The target is a DUF6950 family protein from Euryhalocaulis caribicus.

Target sequence: MKRREDWEQRLHAWHRETLNVPHDWGRNNCAFRAAGAIKAMTGEDLAKGFRVKVRSKKGFTKLMRDEGWDTLEDIADAFLTRTERPLRGDLVMLEGPNGDFFGIKVGKTAVGPTQRGLEHVSMLQMKAAWRVGENA

Starting minibinder sequence: MSNLTPEIEAEDALLERLRAEVAADPSEENLAKLREARERNVELRREQIRLRKEDRKAIDAAQ

Predicted starting complex, target first:
Amino acid sequence: MKRREDWEQRLHAWHRETLNVPHDWGRNNCAFRAAGAIKAMTGEDLAKGFRVKVRSKKGFTKLMRDEGWDTLEDIADAFLTRTERPLRGDLVMLEGPNGDFFGIKVGKTAVGPTQRGLEHVSMLQMKAAWRVGENA
Amino acid sequence: MSNLTPEIEAEDALLERLRAEVAADPSEENLAKLREARERNVELRREQIRLRKEDRKAIDAAQ
């Protein structure tokens, strides 16, 4: 997949729109939110085939089990390639007080869901990163 | 269930060594070794996911 020419503007618009979307295991869980950000940047929805299968937390747990995913990292590994040097727009996993979560690197921070909502989180909390878009 | 965890741990250790080698000497040879090790790591992790998926499918079919 490739990033769109205006991927930065589209990512910003997606983040603004996501701030106003309530938590919903079918639409706005951590993994589906990350897939939405990637779709905004690239046009490709990595969650497309899975969104119809998930209507609850229990449904998401069942999906992960059925796909062989034990962790959120496994989900990202299934679709993307790890990088040691994330760039702006790359997917990152961050450690928080309520567990690990996905964010998108925007600079010295990543944007992702926290206990207080969608916030900038320091990249010092990063545990793993995946490239979004083709490598040169 | 097949278990690729030891292989993934060994490839993670190799990646750490190769990252240090590239940091000290970013030659084309060392960069190529690092790229190849990343590719193997991706393939091992995806293979473990496939094996888990098949094991769980088989367990579910037996119940």

All structures and effects on binding described here are computed, not measured.

The first variant, R56→I in the binder's second helix, is expected to reduce affinity sharply. The arginine lies against target R65 and forms a salt bridge with target D70, whereas the variant cannot be placed reliably on the target. Isoleucine is short and uncharged, so losing that ion pair is a likely cause.

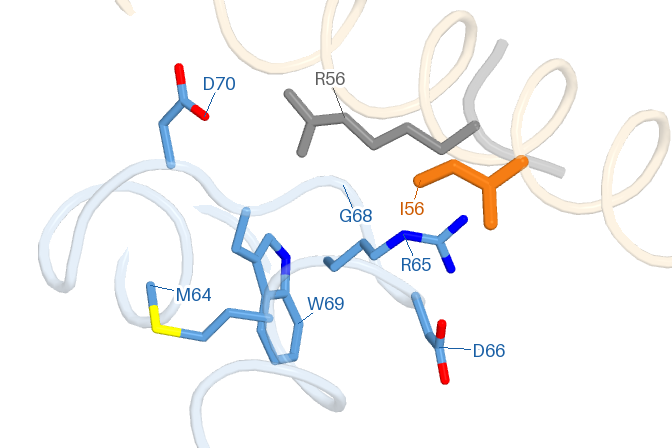
R56→I near target R65 and D70, with the old side chain gray, the new one orange and target residues blue. The close-ups each come from a single predicted structure, whose polar contacts are dashed; the discussion ignores those that don't recur across predictions.

Combining R45→G, K53→F and I59→T, all in the second helix, is also expected to reduce affinity greatly. Originally R45 sits near target R82, K53 pairs with target E67, and I59 grazes target R65. No dependable binding geometry remains. Phenylalanine cannot form the salt bridge and glycine tends to destabilize helices, but their effects are not separated.

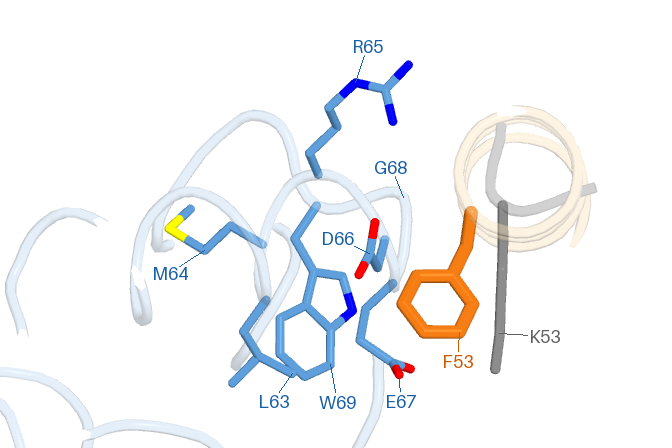
K53→F near target E67, overlaid on the earlier design's pose.

For R38→E, R45→W and R56→Q, a large drop in affinity is predicted. The modelled complex becomes uncertain. Glutamate reverses the charge that paired with target E84, glutamine removes the one facing target D70, and tryptophan adds bulk near target R82. Any of these could contribute.

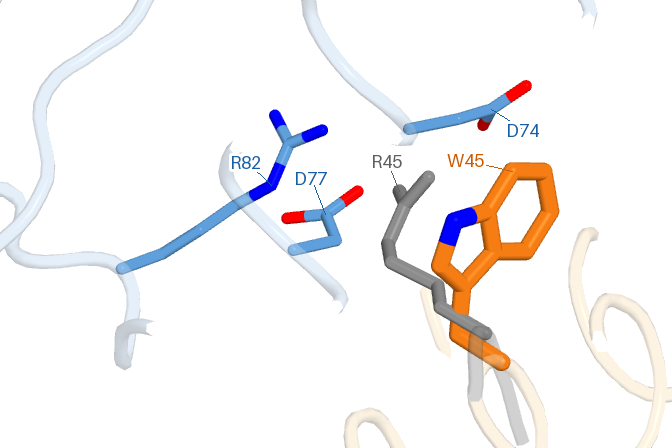
R45→W near target D77 and R82, overlaid on the earlier design's pose.

R56→F alone is expected to reduce affinity markedly. As with isoleucine, no reliable placement emerges. A ring could in principle stack against target R65, but it offers target D70 no positive charge, suggesting that hydrophobic bulk cannot substitute here.

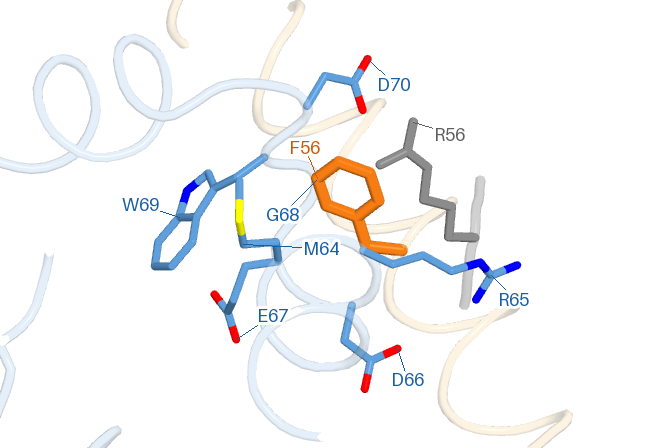
R56→F near target R65 and D70, overlaid on the earlier design's pose.

The variant R19→N, K53→H and R56→I has much lower predicted affinity. Its position on the target is unresolved. R19, in the first helix, had paired with target E84, and K53 with target E67; asparagine is neutral and histidine mostly so. R56→I is damaging by itself, so little can be inferred about the other two.

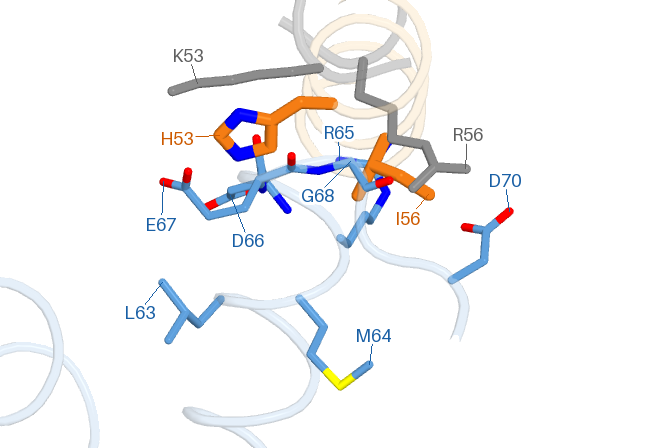
R56→I and K53→H near target R65, E67 and D70, overlaid on the earlier design's pose.

Together, E9→I, R46→K and K53→R are expected to reduce affinity severely. Again the docking is uncertain. E9, in the first helix, has no lasting target contact, and arginine at 53 keeps the charge facing target E67. R46 hydrogen-bonds to the backbone of target D77 and L80, an arrangement that lysine's single amino group may not reproduce, although this replacement is not isolated.

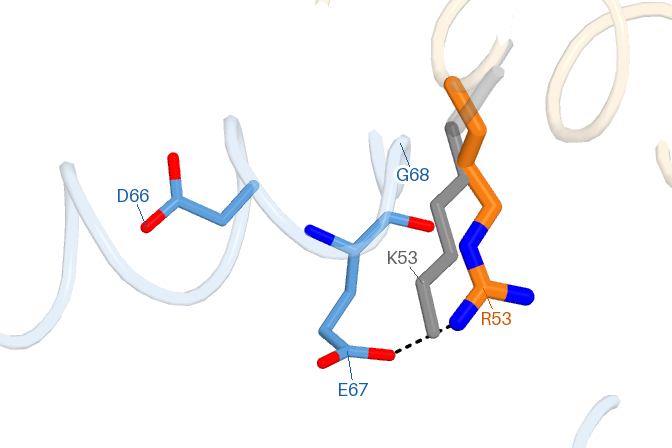
K53→R beside target D66, E67 and G68.

A steep loss of affinity is expected from R45→K alone. The charge is conserved, yet the variant has no well-defined binding mode. The original arginine's only notable interaction is a seemingly unfavorable approach to target R82, so the contacts do not explain this result.

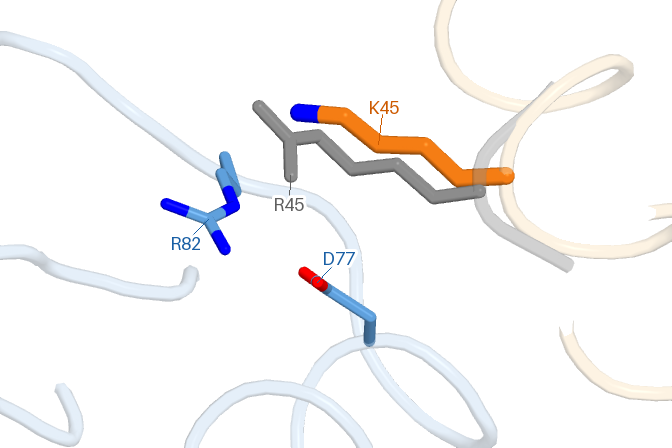
R45→K near target D77 and R82, overlaid on the earlier design's pose.

R38→M, I49→V and D60→N are jointly expected to reduce affinity substantially. The placement is again unreliable. The neutral replacements cannot keep the salt bridges from R38 to target E84 and from D60 to target R65, and valine offers less surface where I49 rested on target W69 and D74.

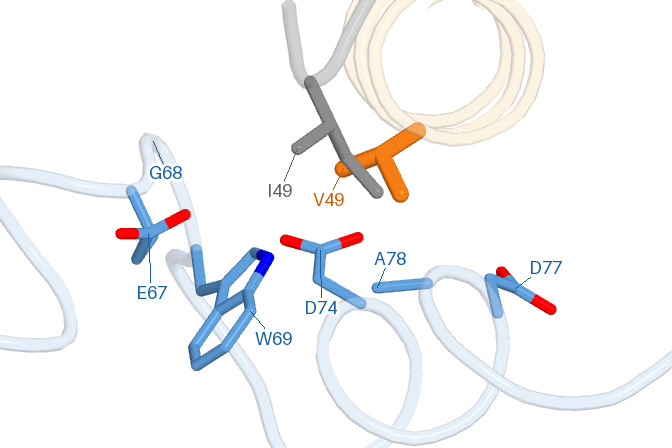
I49→V near target W69 and D74.

With R45→I, R46→K and R56→E, predicted affinity falls far below the incumbent's. No credible complex results. The variant removes the arginines facing target R82 and the backbone of target D77 and L80, and brings an acid to the site facing target D70, where repulsion is plausible.

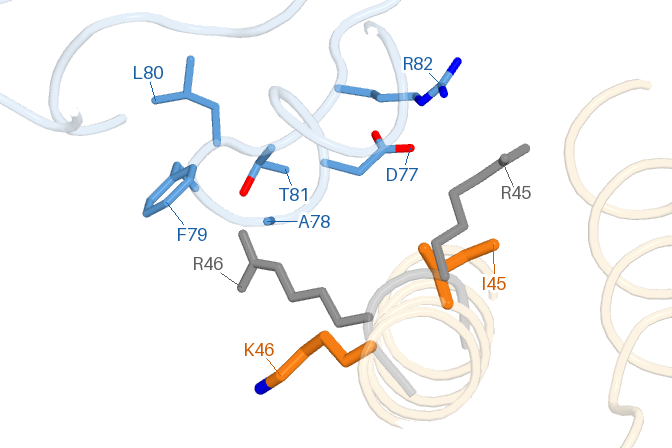
R46→K and R45→I near target D77, L80 and R82, overlaid on the earlier design's pose.

The single replacement R45→N is expected to reduce affinity strongly. Asparagine removes the like charge near target R82, yet the binder no longer settles on the target. Since lysine fares similarly, arginine's shape may matter more than its charge. The starting design remains the incumbent.

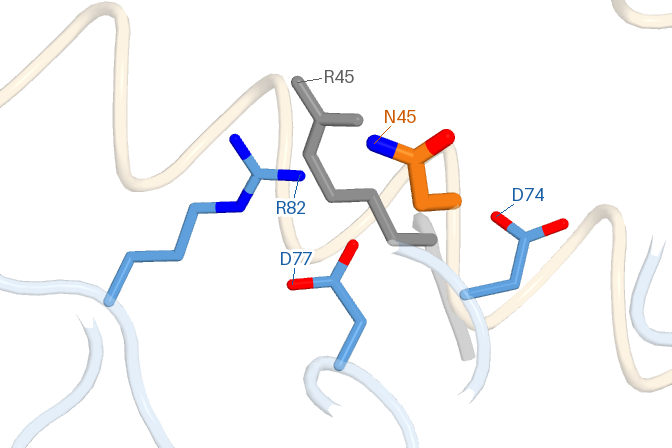
R45→N near target D74, D77 and R82.

R35→E, E39→R and V42→T, in the second helix, are together expected to enhance affinity. Position 35, previously without steady contact, now hydrogen-bonds to target T83. Whereas valine only brushed target T81, threonine packs against it and hydrogen-bonds to the backbone of target R82, as its hydroxyl allows. R39 makes no persistent contact yet, while binder L34 gains one with target E84. A better grip on this target loop may explain the gain, and all three replacements enter the incumbent.

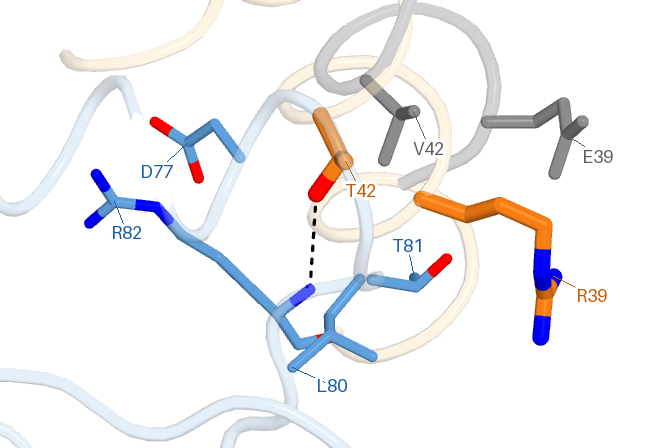
V42→T and E39→R near target T81 and R82.

L31→W, earlier in the same helix, is expected to enhance affinity further. Both side chains rest on target R85, but the broad indole may suit an arginine better. Binder E28 also gains a salt bridge to R85, and binder E35 now packs against target T83 and E84. This variant becomes the incumbent.

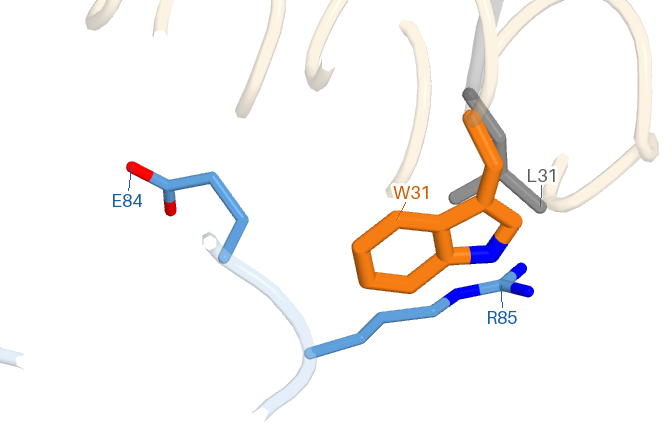
L31→W beside target E84 and R85.

Higher affinity is expected from R38→A, R50→E and K53→R. Alanine gives up the salt bridge to target E84 and the packing on target T83 and E84, but still touches target R82 without crowding it with positive charge. Position 50 has no steady contact either way, and R53 preserves the pairing with target E67. Binder W31 gains packing on target E84, and binder R46 on target D77. Relief of repulsion is a plausible but unisolated cause, and all three are carried forward.

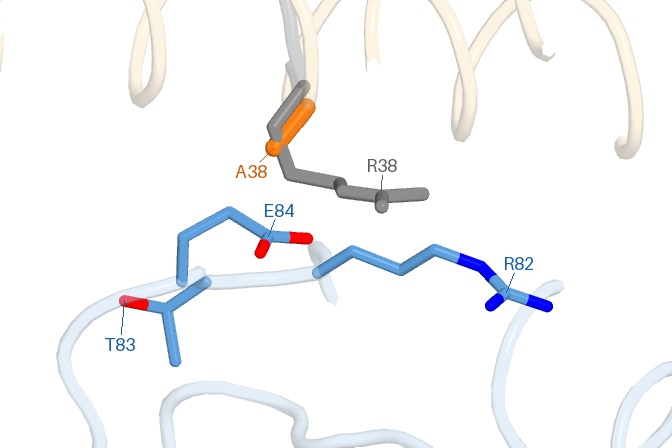
R38→A beside target R82, T83 and E84.

R52→K is expected to leave affinity essentially unchanged. Lysine keeps the salt bridges to target D70 and D74 and the hydrogen bond to the backbone of target G68, so either long cation appears to suit this acidic site. The incumbent retains arginine.

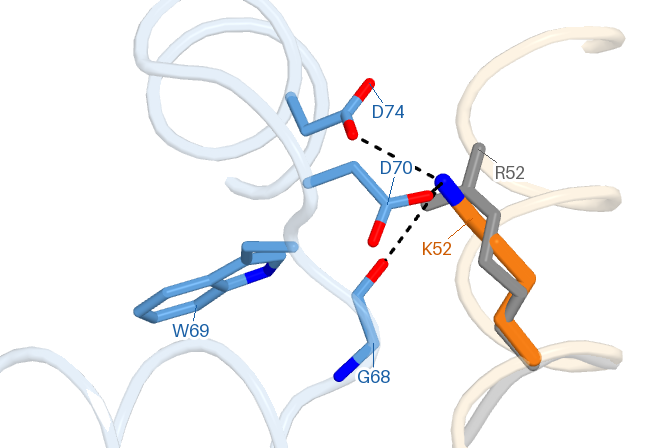
R52→K among target G68, W69, D70 and D74.

W31→Q, R53→Y and D60→Y are expected to reduce affinity considerably. Glutamine makes only glancing contact with target R85, and binder E35 loses its packing on target E84 and its hydrogen bond to the R85 backbone. Y53 still touches target E67 but forms no salt bridge, and Y60 loses the pairing with target R65. Both ends of the interface thus appear to loosen, and the variant is set aside.

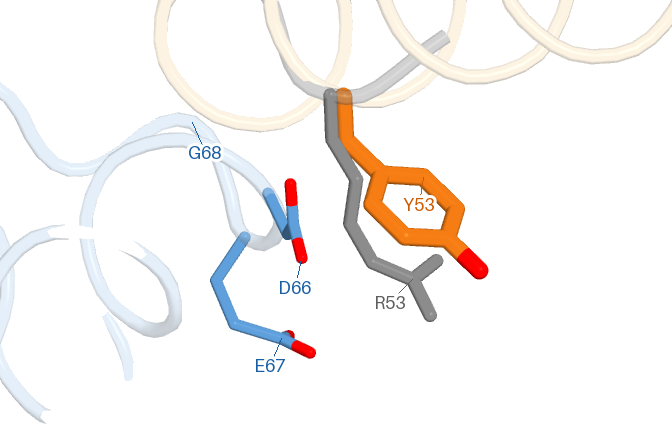
R53→Y beside target D66, E67 and G68.

A large reduction in affinity is predicted for R39→E, R52→N and D60→G. No trustworthy arrangement is found. In the incumbent, R39 now rests on target T81, R52 bridges target D70 and D74, and D60 pairs with target R65. Short, neutral asparagine cannot do what lysine did at 52, although the other replacements may share the blame.

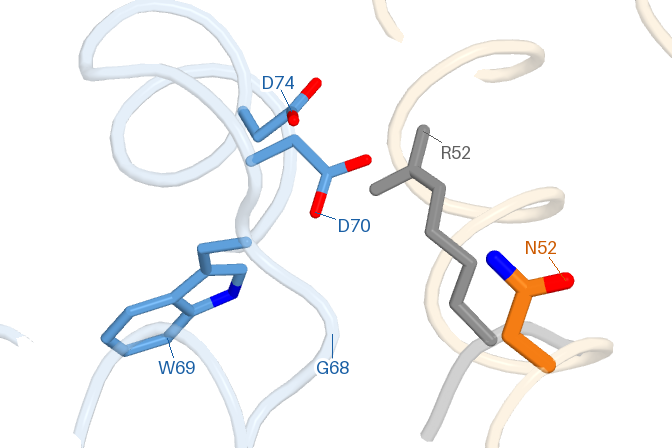
R52→N near target D70 and D74, overlaid on the earlier design's pose.

Reverting with W31→L is expected to have little effect on affinity. Leucine still packs on target R85 but not on target E84. Binder E28 loses its salt bridge, and binder E35 trades some contacts with E84 and R85 for a salt bridge to target R131, which may compensate. Tryptophan's earlier advantage therefore seems to depend on context, though it stays in the incumbent.

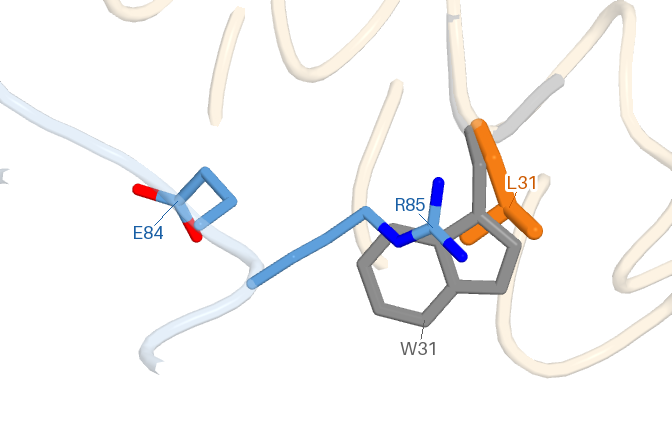
W31→L beside target E84 and R85.

For E28→R, predicted affinity is about the same as the incumbent's. The salt bridge to target R85 disappears and the arginine finds no steady partner, while binder I49 gains contact with target G68. This peripheral ion pair appears dispensable, and the replacement is not adopted.

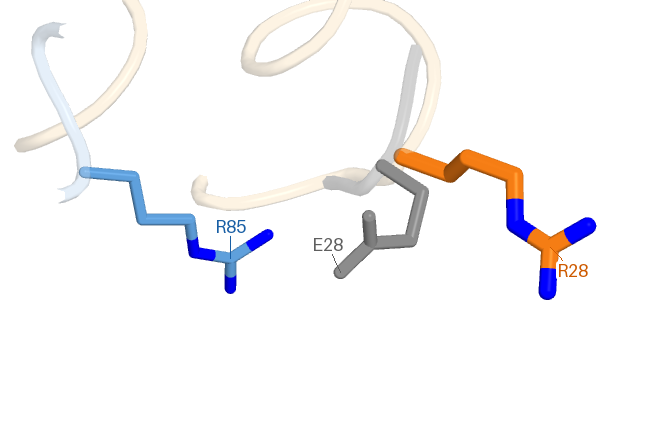
E28→R near target R85.

The best design carries L31→W, R35→E, R38→A, E39→R, V42→T, R50→E and K53→R. It has a confidently modelled interface and is expected to bind much more strongly than the starting design.

Final sequence: MSNLTPEIEAEDALLERLRAEVAADPSEENWAKLEEAARRNTELRREQIELRREDRKAIDAAQ

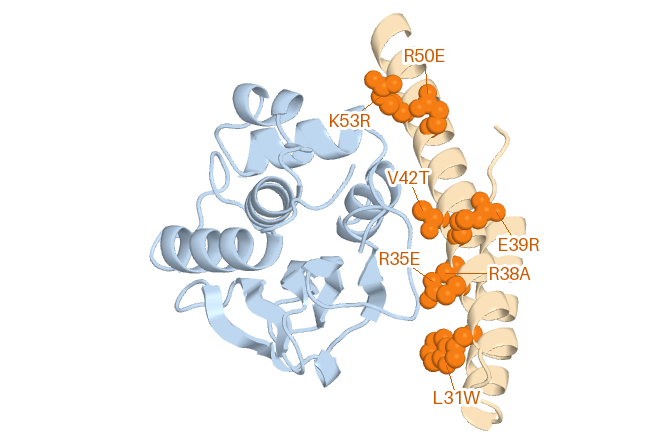
The final complex, with the target pale blue, the binder pale orange and side chains that differ from the start as orange spheres.

Against this target, the predictions favor a helix that presents long cations to an acidic patch: arginine at binder position 56 for target D70, and arginine or lysine at 52 for D70 and D74 and at 53 for E67. They also favor keeping binder R45, for reasons that remain unclear. Binder R46 on the target backbone, I49 against target W69 and D60 opposite target R65 look worth retaining, though none is tested alone.

Along the target loop from T81 to R85, the favored combination is hydrogen-bonding side chains at binder positions 35 and 42, a small residue at 38, and tryptophan or leucine at 31. The predictions argue against hydrophobic replacements at 56, against even a conservative change at 45 and, more tentatively, against removing the charges at 52, 53 and 60.